Researcher: The target is a quercetin dioxygenase-like cupin family protein from Actinomycetes.

Target sequence: MTSTPAEQPTPTVAEPAAEPGMIHVPGADELVLVQPESTVSRTVLKAEGVRVVVFGFDAGQVLTEHTAAMPVVLQTVRGHLRITADGRTVDLLPGDLLHLRTREPHAVEAVEPSILSLTMIDARRS

Starting minibinder sequence: MKEEYYKVVFEDKDGDKEDVIIGYFKNKKYAEKYLNKLKREIKKEGLKNAYVVMDKVREQSFF

Predicted structure:
């Protein structure tokens, strides 16, 4: 008289869907085209620990001083941007990199039509 | 005092990446052309959970 109707062990898969090991975004810098008299952004990659946003600026467009909630790395893909932050203004030319710490106030001006890649780094995921 | 922006927002919630476009235009006609272009892409691609809207705003915000 020791039967136990034990039940059912249902080990459903408890893990969330696995993150992809590799994400390839061909031509990411072409996913935003410069539009007249405008600043346009597009999120081109969302992945573990990072988000990449590409901006297209027409000449003379200004993104006035603001902050990001996470550290960012900026890279000019095409054109010529000026970044003002940390009491300095630098010209960010194709091939240049710029790092801004969390909540560093910064402004962006496009000297000519430009494409900017911004990588947002989520260091809180550790 | 002077600056208004025409903000165009596209969002597609069906993709793995939640594709989002945000554009600020000083000229309404250029904003409308961009809005209409994105509407055509939604229809052409058969996107079921995508939308695009335009609003007038006084500030830019991308995040």

Modeller: All structures and outcomes here are computed predictions, and none is an experimental measurement.

Researcher: With the starting binder as the reference, what does V20T+Y34F+F63L do?

Modeller: It is a comparable predicted binder, so the reference stays. Thr20, on the binder's second strand, keeps the backbone hydrogen bond to target Thr43, and Phe34, on its helix, still lies against target Gln35 and Val40. Loop residue Phe63 contacts target Val53, Phe55, Leu118 and Met120, whereas leucine only grazes Met120. Binder Lys26 also loses its backbone bond to target Glu37. The contacts don't explain why these losses cost so little.

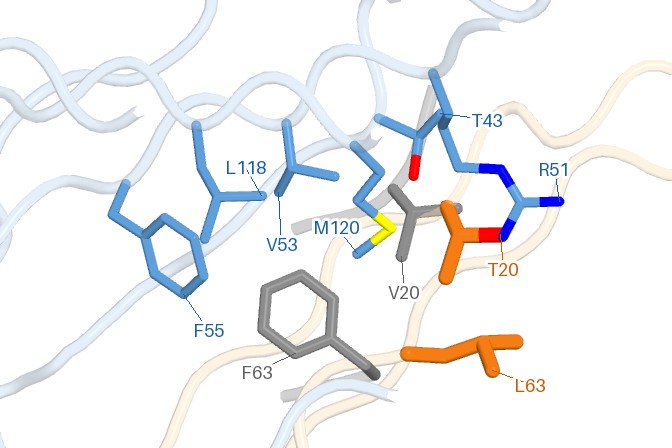
F63L and V20T, with old side chains gray, new ones orange, and target residues including Thr43, Phe55 and Met120 blue. Dashes in these pictures mark polar contacts in a single prediction; some don't hold up in repeat predictions, and the text doesn't count them.

Researcher: What about G23H+F25Y, both on the second strand?

Modeller: That is a far poorer predicted binder, with no reliable placement on the target. In the reference, Gly23 sits lightly against target Thr39 and Val40, while Phe25 meets target Gln35, Ser38 and Val40. A histidine ring or an added hydroxyl could crowd this patch.

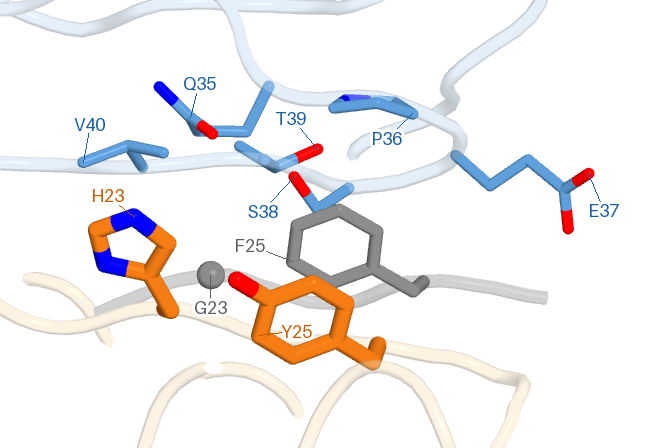
G23H and F25Y beside target Gln35 through Val40.

Researcher: And D19N+I22L+F62Y?

Modeller: Predicted binding is about level, and the reference stands. On the strand, Asn19 replaces a salt bridge to target Arg42 with a hydrogen bond, and Leu22 preserves backbone pairing with target Ser41. In the terminal loop, Tyr62 keeps target Ser41, Phe55 and Leu63 but loses Thr39, while binder Gln60 gains a bond to target Thr64's backbone. These similar side chains seem to do similar jobs.

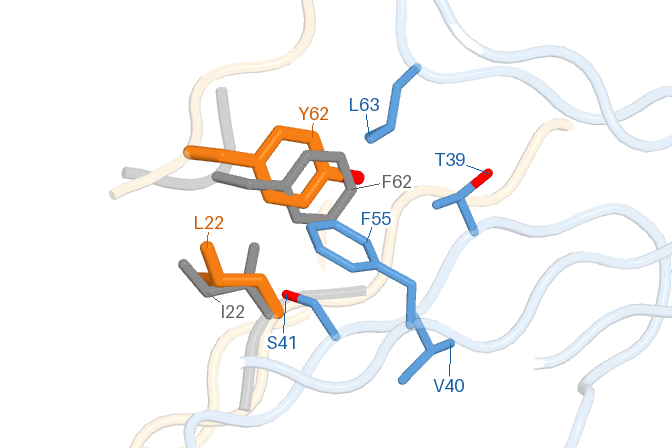
F62Y and I22L with target Ser41, Phe55 and Leu63.

Researcher: How does I21T+I22V+G23F fare?

Modeller: It is a much poorer predicted binder, whose position is uncertain. Along the reference strand, Ile21 rests against target Arg42 and Ile22 pairs with target Ser41. Both shrink, while Gly23 becomes bulky. A second setback with a ring at 23 suggests limited room there, though neither design isolates it.

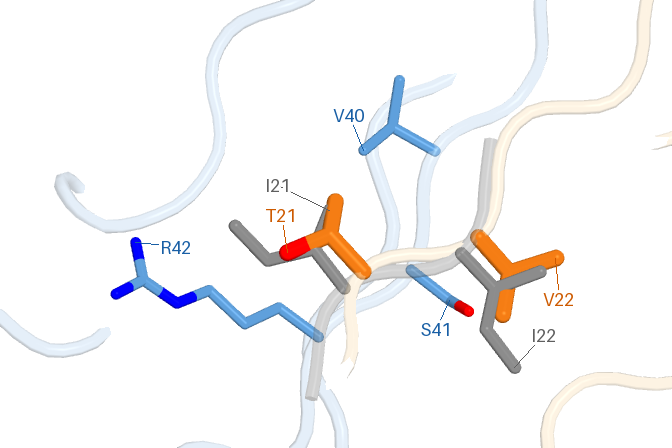
I21T and I22V opposite target Val40, Ser41 and Arg42.

Researcher: What comes of G15P+K37A+N49K?

Modeller: This is a better predicted binder and becomes the reference. Loop positions 15 and 49 and helix position 37 have no persistent target contact before or after, so contacts don't explain the gain. Proline may stiffen its loop, and alanine generally suits helices.

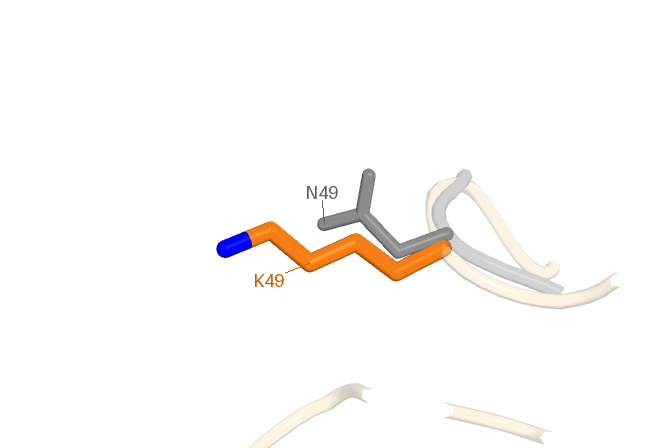
N49K, with no target residue near enough to show.

Researcher: What if V20T+Y34F+E41K+K44R is added?

Modeller: The result is a better predicted binder, and all four mutations carry forward. Thr20 keeps its backbone bond, while the helix now engages the target's N-terminal segment. Phe34, lacking tyrosine's hydroxyl, adds target Ala6 and Gln8. From previously unengaged positions, Arg44 forms a salt bridge with target Glu7, and Lys41 hydrogen-bonds to target Thr10 despite nearby, positively charged target Arg42. Binder Ala37 now meets target Ala6 and Glu7, and binder Ile21 meets target Gln8. The wider interface plausibly helps, but no single mutation can be credited.

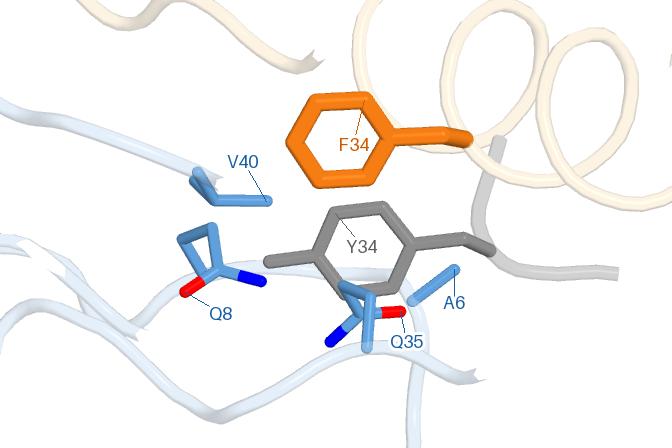
Y34F among target Ala6, Gln8, Gln35 and Val40.

Researcher: How does G23R+F25Q+F34L compare?

Modeller: It is a far poorer predicted binder than the new reference. Arg23 reaches target Gln35, Ser38 and Val40, but Gln25 retains only Ser38, and Leu34 trades all its predecessor's partners for target Pro5. Binder Tyr30 loses target Pro36 and Glu37. Arginine may be intruding where the two aromatic rings fit better.

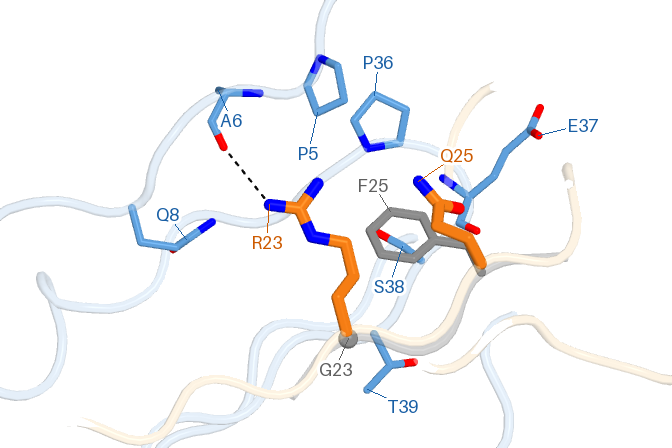
G23R and F25Q near target Pro36, Glu37, Ser38 and Thr39.

Researcher: And I22L+Y30T+A37I+Q60S?

Modeller: This one is a much poorer predicted binder, lacking a dependable bound arrangement. Threonine removes the helix ring lying against target Pro36 and Glu37, isoleucine adds bulk beside target Ala6 and Glu7, and serine shortens the loop side chain touching target Leu63. I22L is tolerated in an earlier design, so suspicion falls on those three.

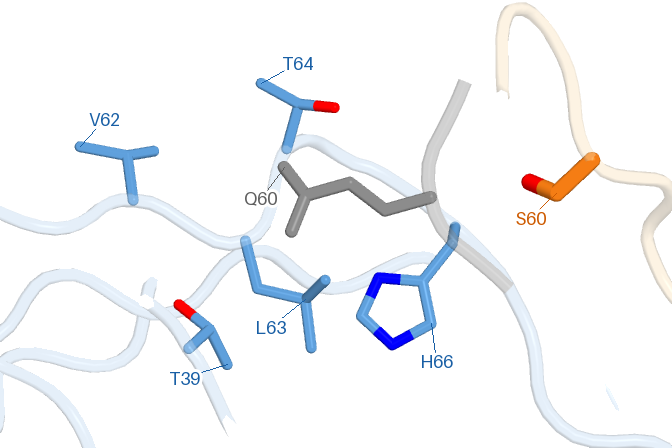
Q60S overlaid on the reference pose, near target Val62, Leu63 and Thr64.

Researcher: What happens with I22W+Y30W+F34S?

Modeller: It too is a far poorer predicted binder. Trp22 maintains the backbone pairing, and Trp30 still covers target Pro36 and Glu37. Ser34, however, loses all of phenylalanine's contacts, and binder Ile21 and Ala37 let go of the target's N-terminal segment. A large ring at 34 probably helps hold that segment, although the tryptophans may also cost something.

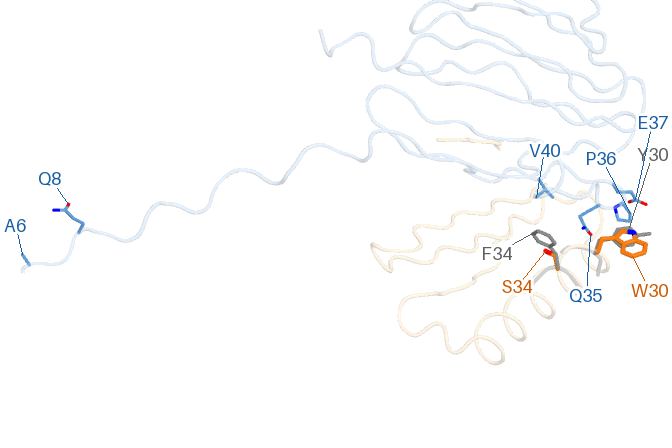
Y30W and F34S with target Ala6, Gln8, Pro36 and Glu37.

Researcher: What about D16S+A37K+R44K+V52A?

Modeller: That makes a poorer predicted binder. Lys37 loses alanine's contacts with target Ala6 and Glu7, and Lys44 lacks the Glu7 salt bridge, suggesting that positive charge alone cannot replace arginine's reach. Loop residue Ser16 gives up a faint contact with target Pro16, while position 52, on the third strand, stays outside the interface.

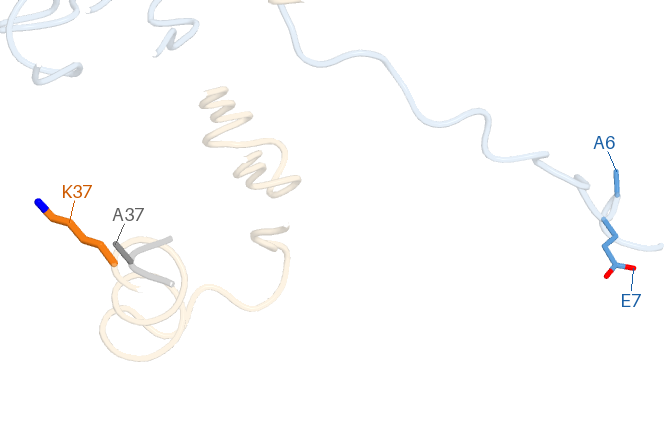
A37K beside target Ala6 and Glu7.

Researcher: And E18Q+I21L+Y30H+A37V?

Modeller: As a predicted binder it roughly matches the reference, which stays. Loop position 18 still skims target Lys46, Leu21 keeps target Gln8 and Arg42, His30 keeps target Pro36 and Glu37, and Val37 keeps target Ala6 and Glu7. Binder Glu45 loses a hydrogen bond to target Thr10. Another ring at 30 and a small nonpolar residue at 37 appear acceptable.

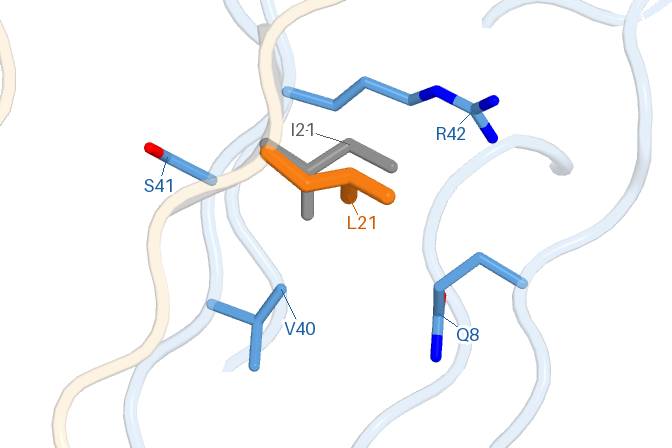
I21L near target Gln8 and Arg42.

Researcher: What does Y24D+F25Y+N27Y+F63L give?

Modeller: A much poorer predicted binder, which cannot be placed with confidence. Tyr24 pairs with target Thr39 through its backbone, and aspartate, a weak strand former, might disrupt that. Tyr25 adds a hydroxyl near target Gln35 and Ser38, loop residue Tyr27 adds bulk near target Glu37, and Leu63 removes a ring from the hydrophobic patch. Their effects cannot be separated.

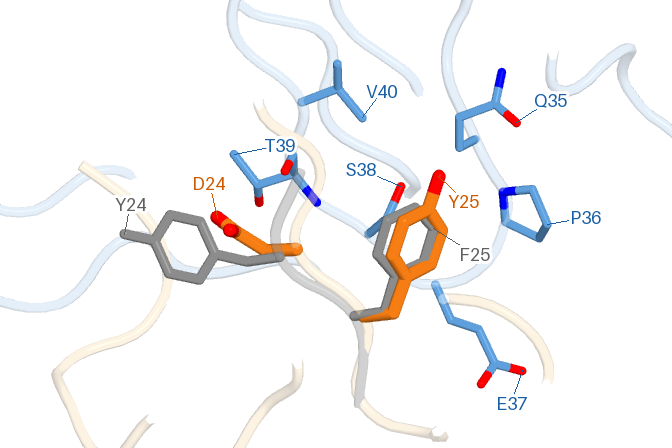
Y24D and F25Y superimposed on the reference pose, alongside target Gln35 through Val40.

Researcher: How about D16S+A37K+R44K+R58F?

Modeller: The design is a poorer predicted binder. Loop position 58 has no lasting target contact either way. Ser16, Lys37 and Lys44 again lose their predecessors' contacts, and binder Phe34 loses target Ala6. Two similar outcomes implicate the three shared mutations, probably through a looser hold on the target's N-terminal segment.

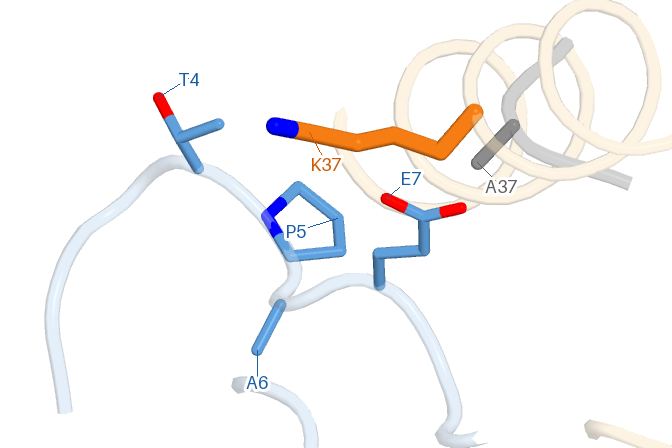
A37K with target Thr4 through Glu7.

Researcher: What is the effect of D12V+Y24I?

Modeller: The pair yields a better predicted binder, which becomes the reference. Position 12, on the first strand, remains outside the interface, and Ile24 keeps the backbone bond to target Thr39. Binder Glu45 gains packing against target Thr10. The contacts explain little, but both new residues are beta-branched and may stabilize the binder's sheet.

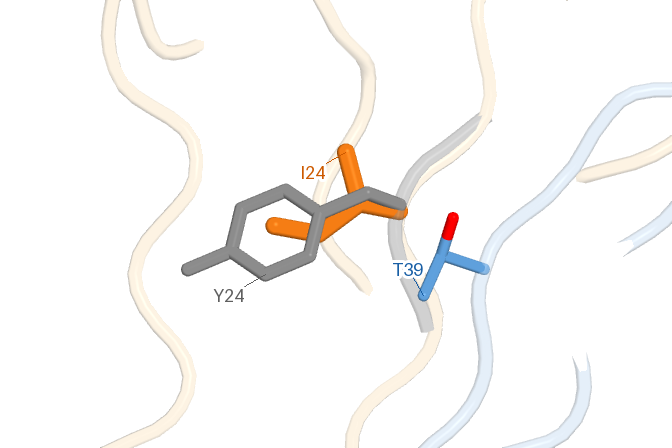
Y24I opposite target Thr39.

Researcher: And D16G+N27S+E45L?

Modeller: It is an equivalent predicted binder, so these mutations are not kept. Loop positions 16 and 27 remain marginal contacts. On the helix, Leu45 gives up the hydrogen bond to target Thr10 but removes a negative charge near target Glu7. Binder Lys26 and Lys41 gain bonds to the target backbone, while binder Glu18 loses its salt bridge to target Lys46. These changes may cancel.

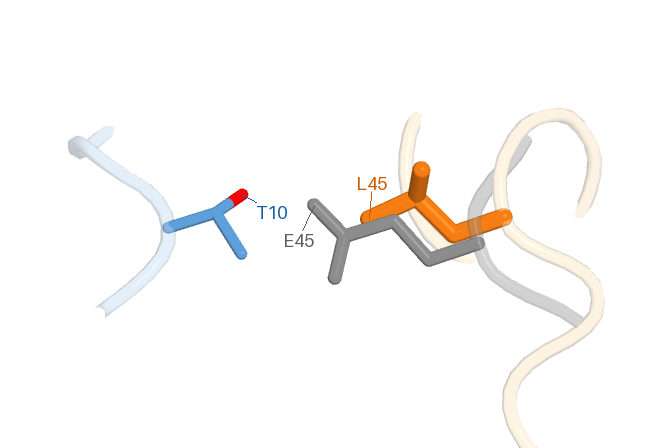
E45L beside target Thr10.

Researcher: What does A37N+Q60L do?

Modeller: It produces a poorer predicted binder. Asn37 exchanges contact with target Ala6 and Glu7 for a hydrogen bond to target Pro5's backbone. In the reference, Gln60 bonds to the backbone of target Val62 and Thr64 and touches Leu63. Leucine has no amide for those bonds and disengages. Either mutation could be responsible.

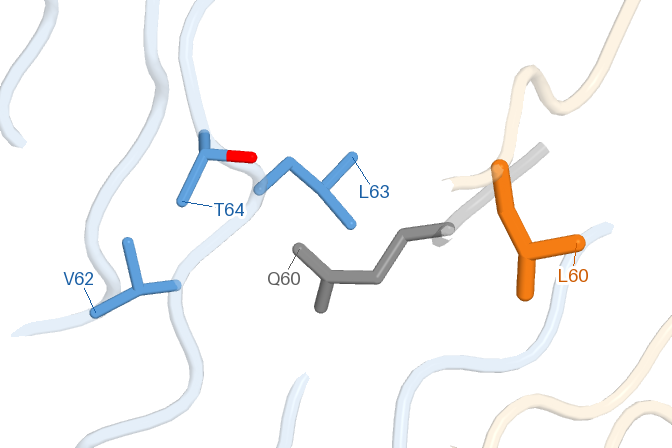
Q60L near target Val62, Leu63 and Thr64.

Researcher: How does I22Q+F25Y+Y30M+F62M fare?

Modeller: It is a far poorer predicted binder. Gln22 still pairs with target Ser41, and Met30 keeps target Pro36 and Glu37. Tyr25 loses target Gln35, and Met62 swaps target Leu63 for Val40. Such modest shifts don't fully explain the drop. Flexible methionines may replace rings poorly, and every design with F25Y fares badly, though always alongside other mutations.

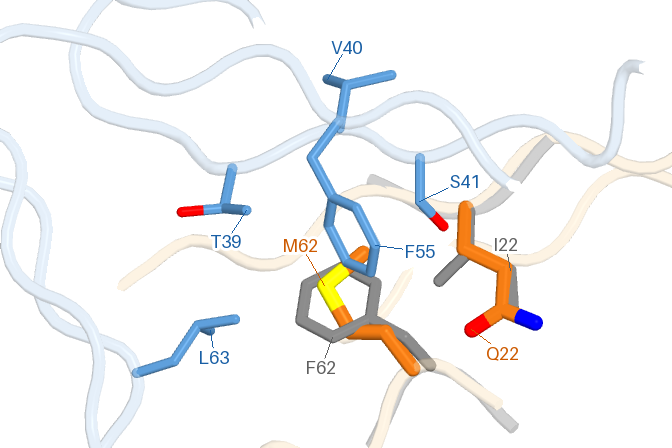
F62M and I22Q with target Thr39, Ser41, Phe55 and Leu63.

Researcher: Which design is best overall?

Modeller: The reference carrying D12V+G15P+V20T+Y24I+Y34F+K37A+E41K+K44R+N49K. It is a far better predicted binder than the start, with a confidently modelled interface.

Its sequence: MKEEYYKVVFEVKDPDKEDTIIGIFKNKKYAEKFLNALKRKIKREGLKKAYVVMDKVREQSFF

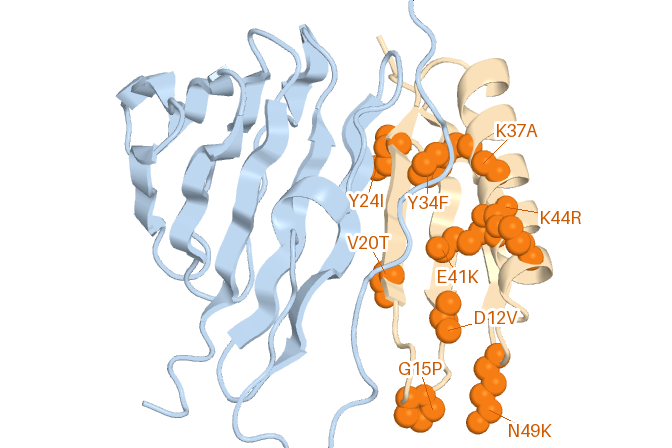
The final complex, with the target pale blue, the binder pale orange and side chains that differ from the start as orange spheres.

Researcher: What does this target want from a binder?

Modeller: The predictions favor a strand pairing binder positions 20, 22 and 24 with the backbone of target Thr43, Ser41 and Thr39. Strand formers such as threonine and isoleucine suit it, with an aliphatic residue at 21, glycine at 23 and phenylalanine at 25. Acids at 18 and 19 meet target Lys46 and Arg42, though amides are tolerated.

On the helix, they favor rings at 30 and 34, a small nonpolar residue at 37 and arginine at 44, with the last three holding the target's N-terminal segment alongside binder Lys41. In the tail, Gln60 bonds to the target backbone, and rings at 62 and 63 cover the hydrophobic patch around target Phe55, although one design tolerates Leu63.

They disfavor bulk at 23, tyrosine or glutamine at 25, losing the rings at 30 or 34, lysines at 37 and 44, and losing the amide at 60. Each preference is inferred from mutations made in combination.